# Side-chain changes in a minibinder against a Bacteroides lipocalin-like protein

The target is a lipocalin-like domain-containing protein from Bacteroides. The site spans several strands and their adjoining loops, where hydrophobic and aromatic side chains lie alongside acidic ones.

Target sequence: MKKGILLLFVALMAFTSCGEKFGHRYLDGMWQMQRIEYKDGNAETPLDTYFSFQMDIINLRRYGEFYGTYTYENDSMHIQILDATAEQMKTFGMDARVQDFAVEKLNSNKLILRSDYARLELRKY

Starting sequence of the 65-residue minibinder: SFEAAKKEFRELAEEFKELAKESPTNQRRAEVLLEITPKSEAEAQNLIELVGFFKEAHKKEQAQQ

Folding the sequences together gives this model.
């Protein structure tokens, strides 16, 4: 795990420094997957799966860890994982290493992401 | 090997930090990266790719001045 307490503390401090903004107010930190809901109606509850955000860096963790970048604007999130196969990404509810999501919900406890491939429900960890 | 990849990651992240010392955003990216201790060779290689991505973005920013 990236240092969850440090990530949260740094996010609070970073708003005071400066020129560029990354993420959304609640986004920084670690989020535990509660449910992946696929287009065909099937679903999983892979509670060993985590998305973590800090600045424009994203980490995906389940059986291994993958790093990439993301952008977030206007309730849209673009995720790019730099070194992964599409098959590895499917364990995270993504069908490619580059995925666009609509952010259907983001508050202090819940993050809901929807793509053409899957709808992801995460809770703050 | 894992130890070689871990060492390479840290060296590249430190080099990036120095290369981009005039960029507060890239200083912060480097600081976040340097707090990560990779747990496998695959994770370290993934992080090496991420450092490379940020270095190339920084070079493009400088070339557009």
């Amino acid at each position: 795990m990236k240092k969850g307490i440090l990530l949260l503390f740094v996010a609070l401090m970073a708003f005071t420094s400066c020129g560029e903004k990354f993420g959304h107010r609640y986004l920084d930190g670690m989020w535990q997957m509660q449910r992946i809901e696929y287009k065909d109606g099937n679903a999983e509850t892979p509670l060993d799966t985590y998305f973590s955000f800090q600045m424009d860096i994203i980490n995906l963790r389940r059986y291994g860890e993958f790093y990439g970048t993301y952008t977030y604007e206007n309730d849209s999130m673009h995720i790019q994982i730099l070194d992964a196969t599409a098959e590895q990404m499917k364990t995270f509810g993504m069908d490619a290493r580059v995925q666009d999501f609509a952010v259907e919900k983001l508050n202090s406890n819940k993050l809901i992401l929807r793509s053409d491939y899957a709808r992801l429900e995460l809770r703050k960890y | 090997s894992f130890e070689a990849a871990k060492k390479e990651f840290r060296e590249l992240a430190e080099e990036f930090k120095e290369l981009a010392k005039e960029s507060p955003t890239n200083q912060r990216r480097a600081e976040v990266l340097l707090e990560i201790t990779p747990k496998s060779e695959a994770e370290a290689q993934n992080l090496i790719e991420l450092v490379g991505f940020f270095k190339e973005a920084h070079k493009k920013e400088q070339a557009q001045q």

The binder meets this site with helix 2, helix 3 and the loop between them. Helix 2 lies against target F22, Q54, M55, D56 and I57, and the loop touches target Y67. Helix 3 runs from target E65 and Y67 toward T69, L82 and D83.

All structures and effects described here are predictions from computer models, and none has been checked by experiment. Each mutant is made from, and compared with, the parent sequence, meaning the best design up to that point. Every change is in the binder.

## Helices 2 and 3 along the target strands

V32Y+L47W probably leaves the binder holding the target about as tightly as before, according to the prediction. In the parent sequence, binder V32 in helix 2 rests on target Q54 and I57, and binder L47 in helix 3 rests on target Y67. The mutant adopts a different pose, with Y32 against target F22 and M55 and W47 against target Q54 and M55. The larger rings appear to trade one arrangement for another of similar quality, and neither is kept.

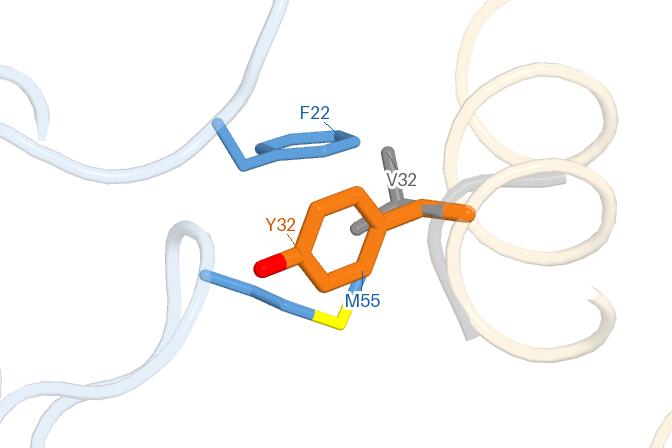
V32Y with target F22 and M55, the old binder laid onto the new pose; the old side chain is gray, the new one orange and the target residues blue. In every panel, a dashed line is a polar contact in that particular model; a bond that most other predictions lack is treated as absent in the text.

Against this target, the L50H mutant is predicted to be a worse binder than the parent sequence. Binder L50, in helix 3, makes a hydrophobic contact with target L82, whereas the mutant cannot be placed reliably on the target. A polar imidazole ring is plausibly a poor partner for that leucine. L50 stays.

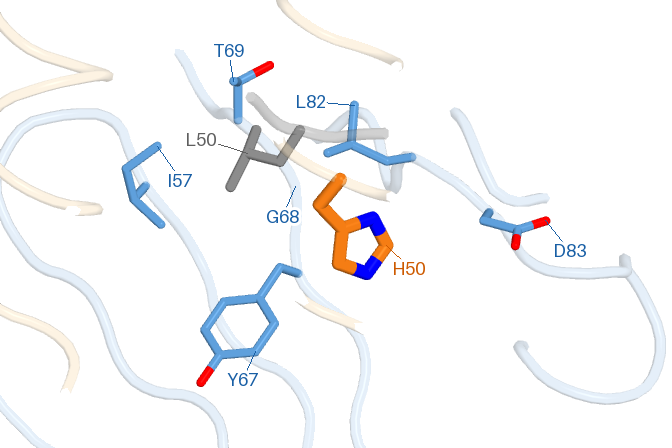
L50H with target I57, Y67, G68, T69, L82 and D83.

E43D is expected to leave the strength of the complex roughly unchanged. Binder E43, early in helix 3, touches target E65 and Y67 and hydrogen-bonds to Y67, while holding its negative charge near that of E65. The shorter aspartate keeps the charge conflict but loses the packing and the hydrogen bond. Binder N46 also loses its contact with target F66 and its hydrogen bonds to the target backbone. The contacts do not explain why these losses cost so little. The change is not adopted.

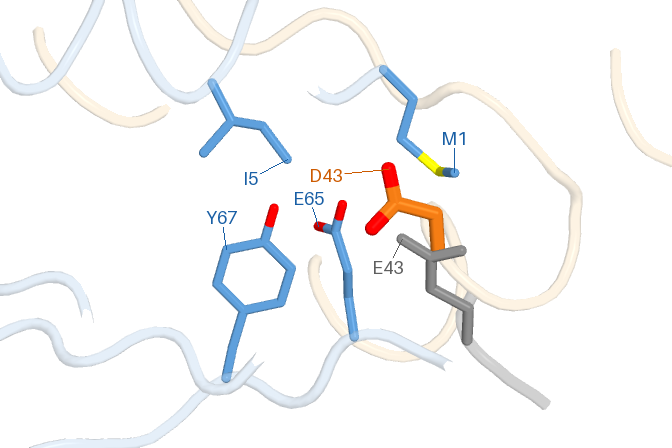
E43D with target M1, I5, E65 and Y67.

E43D+L50R likely loosens the modelled hold on the target. In the parent sequence these helix 3 positions touch target E65, Y67 and L82, but the mutant has no dependable pose. Because E43D alone is about neutral, L50R is the more likely cause. As with histidine, a polar side chain seems ill suited to the surface at target L82, even with the acidic target D83 next door. Both changes are dropped.

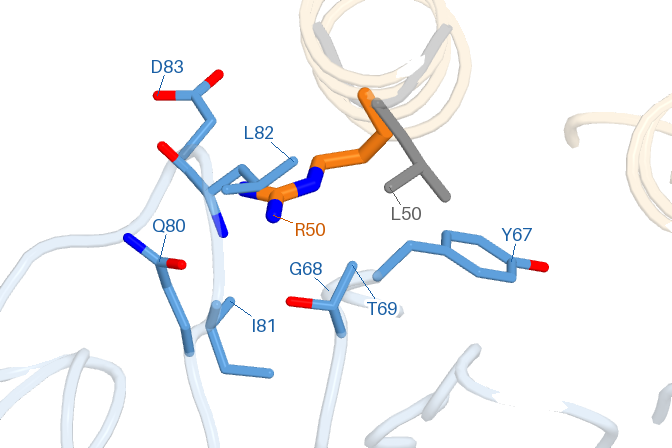
L50R laid onto the parent pose, with target residues including Y67, T69, L82 and D83.

V32I+E43P+E49V+G52Q gives a better predicted binder than the parent sequence. Binder I32 retains the contacts of valine with target Q54 and I57 and also reaches M55. Binder P43 sits against target F66 and removes the negative charge beside target E65, at the cost of the hydrogen bond to Y67. Binder V49 touches target L82 and D83, where glutamate touched only L82. Position 52 makes no lasting contact as either glycine or glutamine.

Nearby, the backbone of binder E41 gains a hydrogen bond to target E65, binder A42 settles against target E65 and Y67, and binder N46 loses its hydrogen bond to the target D83 backbone. Removing two carboxylates from an acidic neighborhood and extending the hydrophobic packing may both help, although no single change can be credited. This mutant becomes the parent sequence.

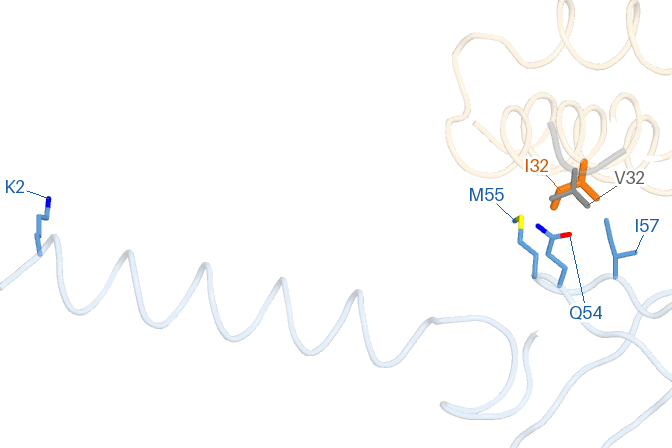
V32I with target K2, Q54, M55 and I57.

## Helix 3 at target Y67, T69 and L82

N46L+F53W is expected to weaken the complex greatly. In the parent sequence, binder N46 lies against target F66 and Y67 and hydrogen-bonds to the backbone of target Y67 and L82, while binder F53 covers target T69 and L82. No trustworthy pose emerges for the mutant. A leucine side chain cannot form hydrogen bonds, and tryptophan may be too large for the space that phenylalanine fills, so either could be responsible. Neither is retained.

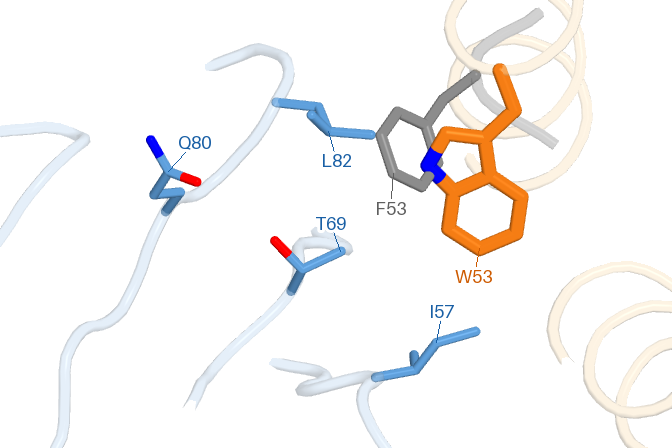
F53W with target I57, T69, Q80 and L82.

L50D+F54W probably leaves the binder attached far less tightly, by the computed result. Binder L50 now contacts target Y67, G68 and L82, and binder F54 contacts target I57 and T69. The mutant's position on the target is uncertain. Burying a carboxylate at position 50 would be costly, in line with the histidine and arginine mutants, but the extra bulk of W54 may also contribute. The parent sequence stands.

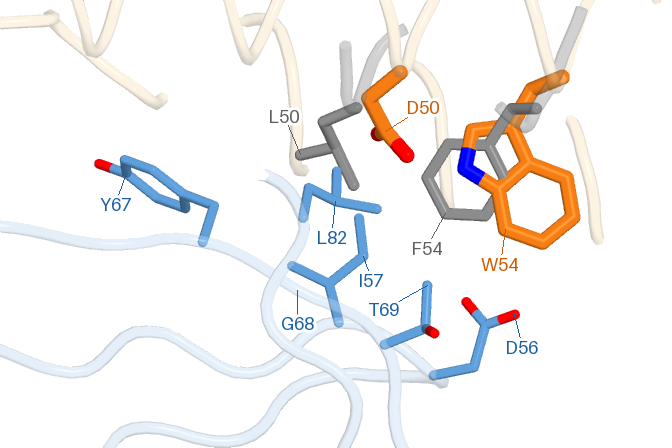
L50D and F54W with target D56, I57, Y67, G68, T69 and L82.

As a partner for the target, R28E+I36V+V49M+L50F is predicted to be far worse than the parent sequence. The changes span the interface: binder R28 in helix 2 touches target M55, I36 in the loop touches target Y67, V49 touches target L82 and D83, and L50 touches target Y67, G68 and L82. The mutant lacks a reliable pose from which to read new contacts. An added negative charge facing an acidic site, a shorter loop side chain and crowding around target L82 are all possible causes that cannot be separated here. All four changes are discarded.

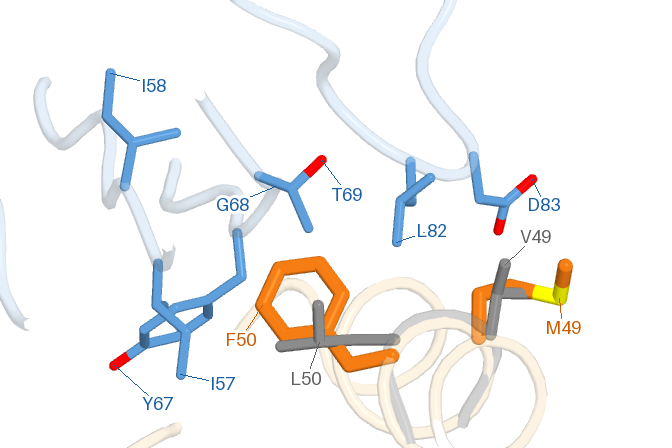
V49M and L50F laid onto the parent pose, with target residues including I57, Y67, G68, L82 and D83.

## The connecting loop and the interface rim

R28M+I36W+S40D+V49F is expected to weaken the complex. Binder M28 keeps the contact of arginine with target M55, and W36 keeps target Y67 while adding N59. However, binder D40 in the loop loses the hydrogen bond that serine makes to target E65, and F49 retains target D83 but leaves L82. The pose shifts, so that binder E41 and A42 lose their contacts, while L33 meets target I57 and P43 meets target E65. Repulsion between the new aspartate and target E65 is one plausible factor. The mutant is not carried forward.

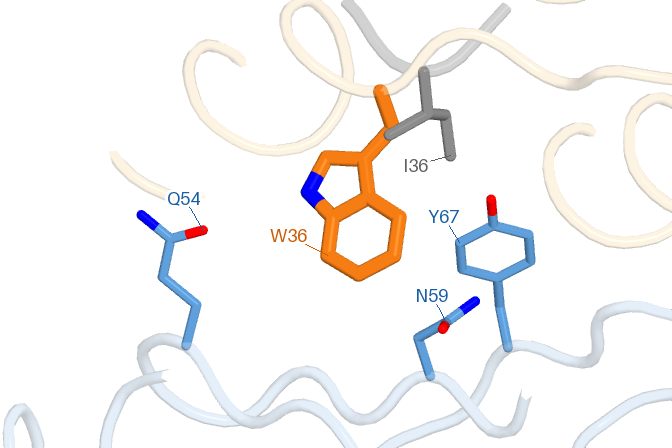
I36W with target Q54, N59 and Y67.

E31G+Q45R probably leaves the binder gripping the target far more tightly, as modelled. Binder position 31, in helix 2, has no persistent target contact before or after. Binder Q45, in helix 3, touches target D83, whereas R45 has no stable partner. The pose shifts: binder T25 meets target M55, L33 meets target I57, and N46 regains its hydrogen bond to the target D83 backbone, while binder E41 and A42 lose their contacts.

Direct contacts at the changed positions do not account for the gain. Both changes make the binder's net charge more positive, which may suit a site bearing D56, E65 and D83, but neither is tested alone. Both enter the parent sequence.

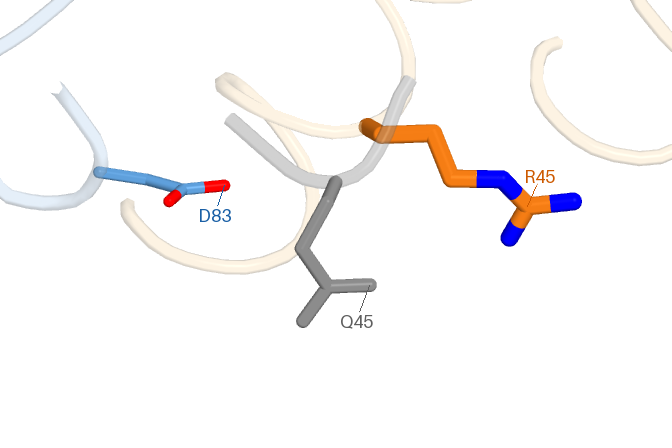
Q45R with target D83.

## Packing and backbone contacts across the site

For this target, I32A is a worse predicted binder than the parent sequence. Binder I32 lies against target Q54, M55 and I57, which alanine only grazes. Binder T25 and R29 also lose their packing with target M55, and new contacts of binder P43 with target Y67 and binder L50 with target I57 apparently do not compensate. This single change suggests that position 32 needs enough hydrophobic bulk to reach the target. I32 is retained.

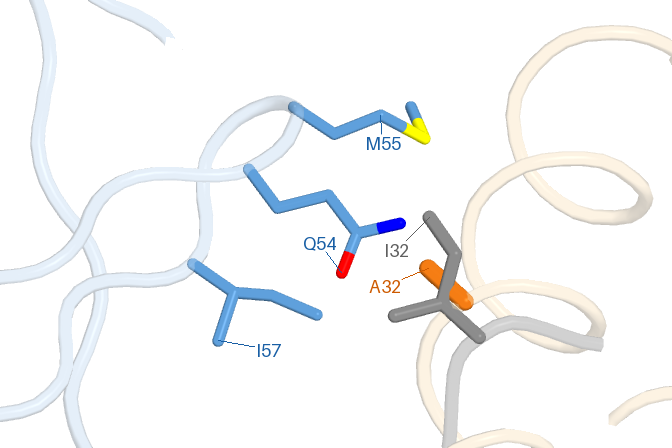
I32A with target Q54, M55 and I57.

E35M+F53T is expected to make the complex weaker. Binder position 35, in helix 2, has no regular target partner as either residue. Binder F53 covers target T69 and L82, and the small, polar threonine holds on to neither. Binder T25 also leaves target M55, and N46 loses target F66 and the hydrogen bond to the D83 backbone. Loss of the aromatic ring is the likelier explanation, though it is not isolated. Neither change is kept.

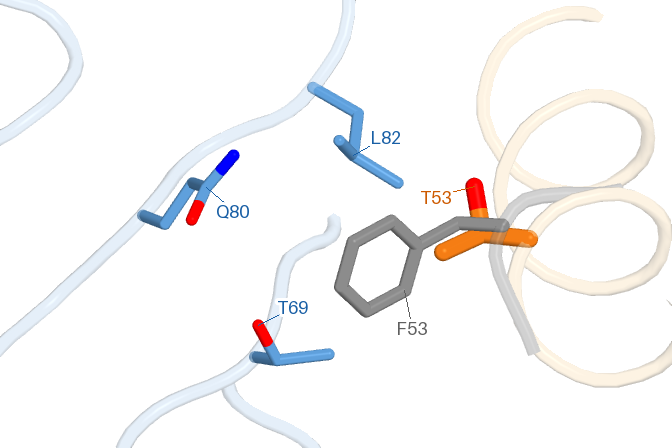
F53T with target T69, Q80 and L82.

I36E likely leaves the binder with a far looser predicted hold on the target. Binder I36, in the loop, rests on target Y67, and with glutamate there the binder has no well-defined placement. The change probably both removes hydrophobic packing against the tyrosine and brings a negative charge to an already acidic site. I36 remains.

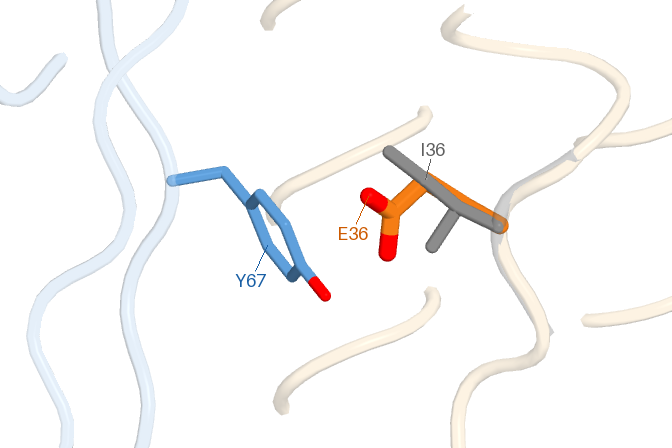
I36E laid onto the parent pose, with target Y67.

The I32A+N46W mutant is computed to be a far worse binder of the target than the parent sequence. Binder A32 keeps target Q54 but loses M55 and I57. Binder W46 lies on target L82 and D83 and hydrogen-bonds to D83, giving up the packing of asparagine on target F66 and Y67 and its bond to the Y67 backbone. In the shifted pose, binder K39 engages target E65 and P43 touches target Y67, but T25 leaves target M55 and F53 leaves target T69 and L82. The loss exceeds that of I32A alone, suggesting that tryptophan adds its own penalty, perhaps by displacing helix 3. Both changes are rejected.

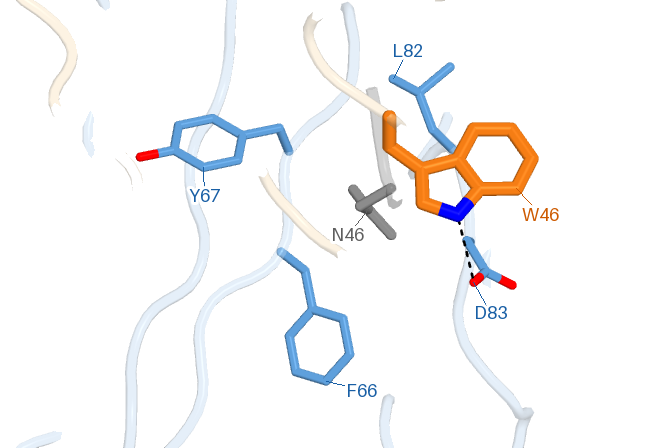
N46W with target F66, Y67, L82 and D83.

## Helix 2 at target M55, D56 and I57

L33M is expected to strengthen the complex. Binder L33, in helix 2, rests against target I57, whereas methionine only brushes it, and no other contact is gained or lost. The contacts therefore do not explain the improvement, although a flexible, unbranched side chain may be easier to accommodate here. M33 joins the parent sequence.

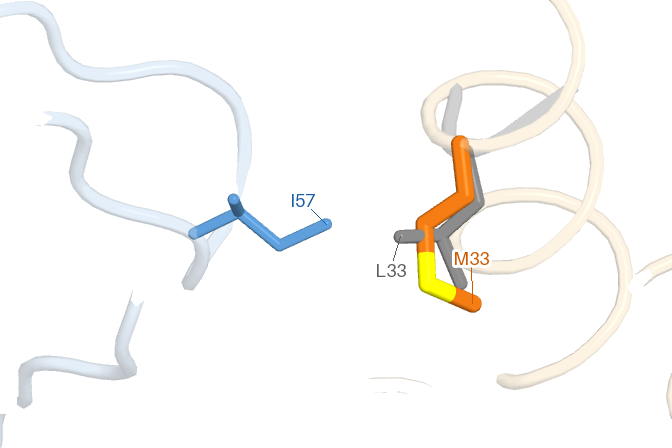
L33M with target I57, the old binder laid onto the new pose.

R29A+L47V probably leaves the binder bound far less tightly in the model. Binder R29, in helix 2, lies along target M55 and forms a salt bridge with target D56, while binder L47, in helix 3, touches target Y67. The mutant cannot be positioned with confidence. Alanine cannot form the salt bridge, and the shorter valine may not reach the tyrosine, so either or both could matter. The parent sequence is kept.

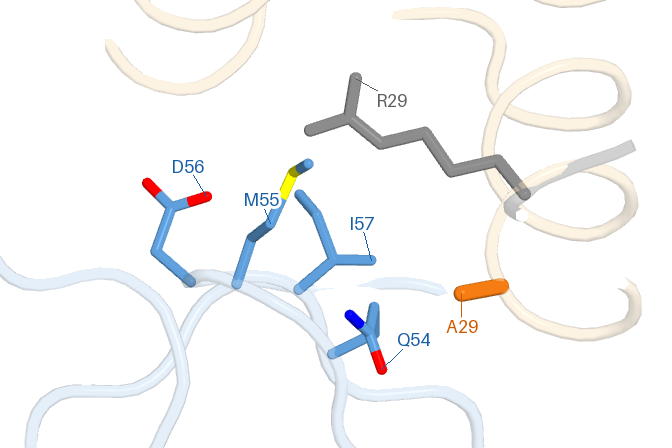
R29A with target Q54, M55, D56 and I57.

## The whole interface

The best design carries E31G+V32I+L33M+E43P+Q45R+E49V+G52Q. It is predicted to bind far better than the starting design, and its interface is modelled with confidence.

Final sequence: SFEAAKKEFRELAEEFKELAKESPTNQRRAGIMLEITPKSEAPARNLIVLVQFFKEAHKKEQAQQ

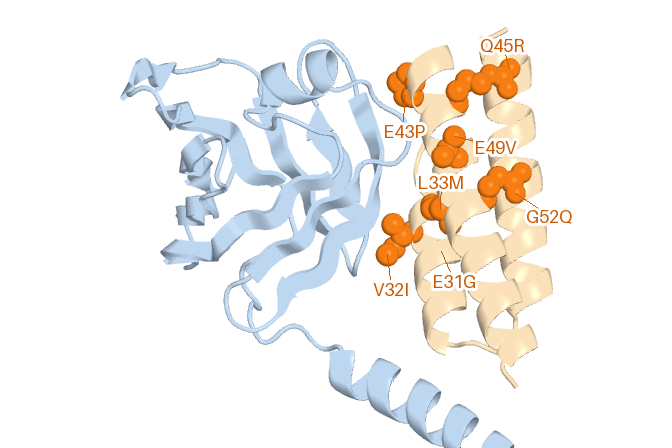
The final complex, with the target in pale blue, the binder in pale orange and the side chains that differ from the start as orange spheres.

The predictions favor a hydrophobic binder face with side chains of well-matched size. I32 covers target Q54, M55 and I57; I36 and L47 meet target Y67; L50 spans target Y67, G68 and L82; and the rings of F53 and F54 cover target T69 and its neighbors L82 and I57. Single changes support the roles of positions 32, 36 and 50, whereas the evidence for 47, 53 and 54 comes only from combined changes.

Two polar binder residues accompany this face, also tested only in combination: R29, which pairs with target D56, and N46, which hydrogen-bonds to the backbone of target Y67 and D83. Around them, the predictions favor methionine at binder position 33 and the sets of changes that remove glutamates at 31, 43 and 49 and add arginine at 45, consistent with a less acidic binder suiting an acidic site.

The predictions disfavor polar or charged side chains at binder position 50, glutamate at 36 and truncation to alanine at 32. Mutants that replace N46, remove R29, shrink F53 or enlarge positions 50, 53 or 54 also fare poorly in the combinations tried.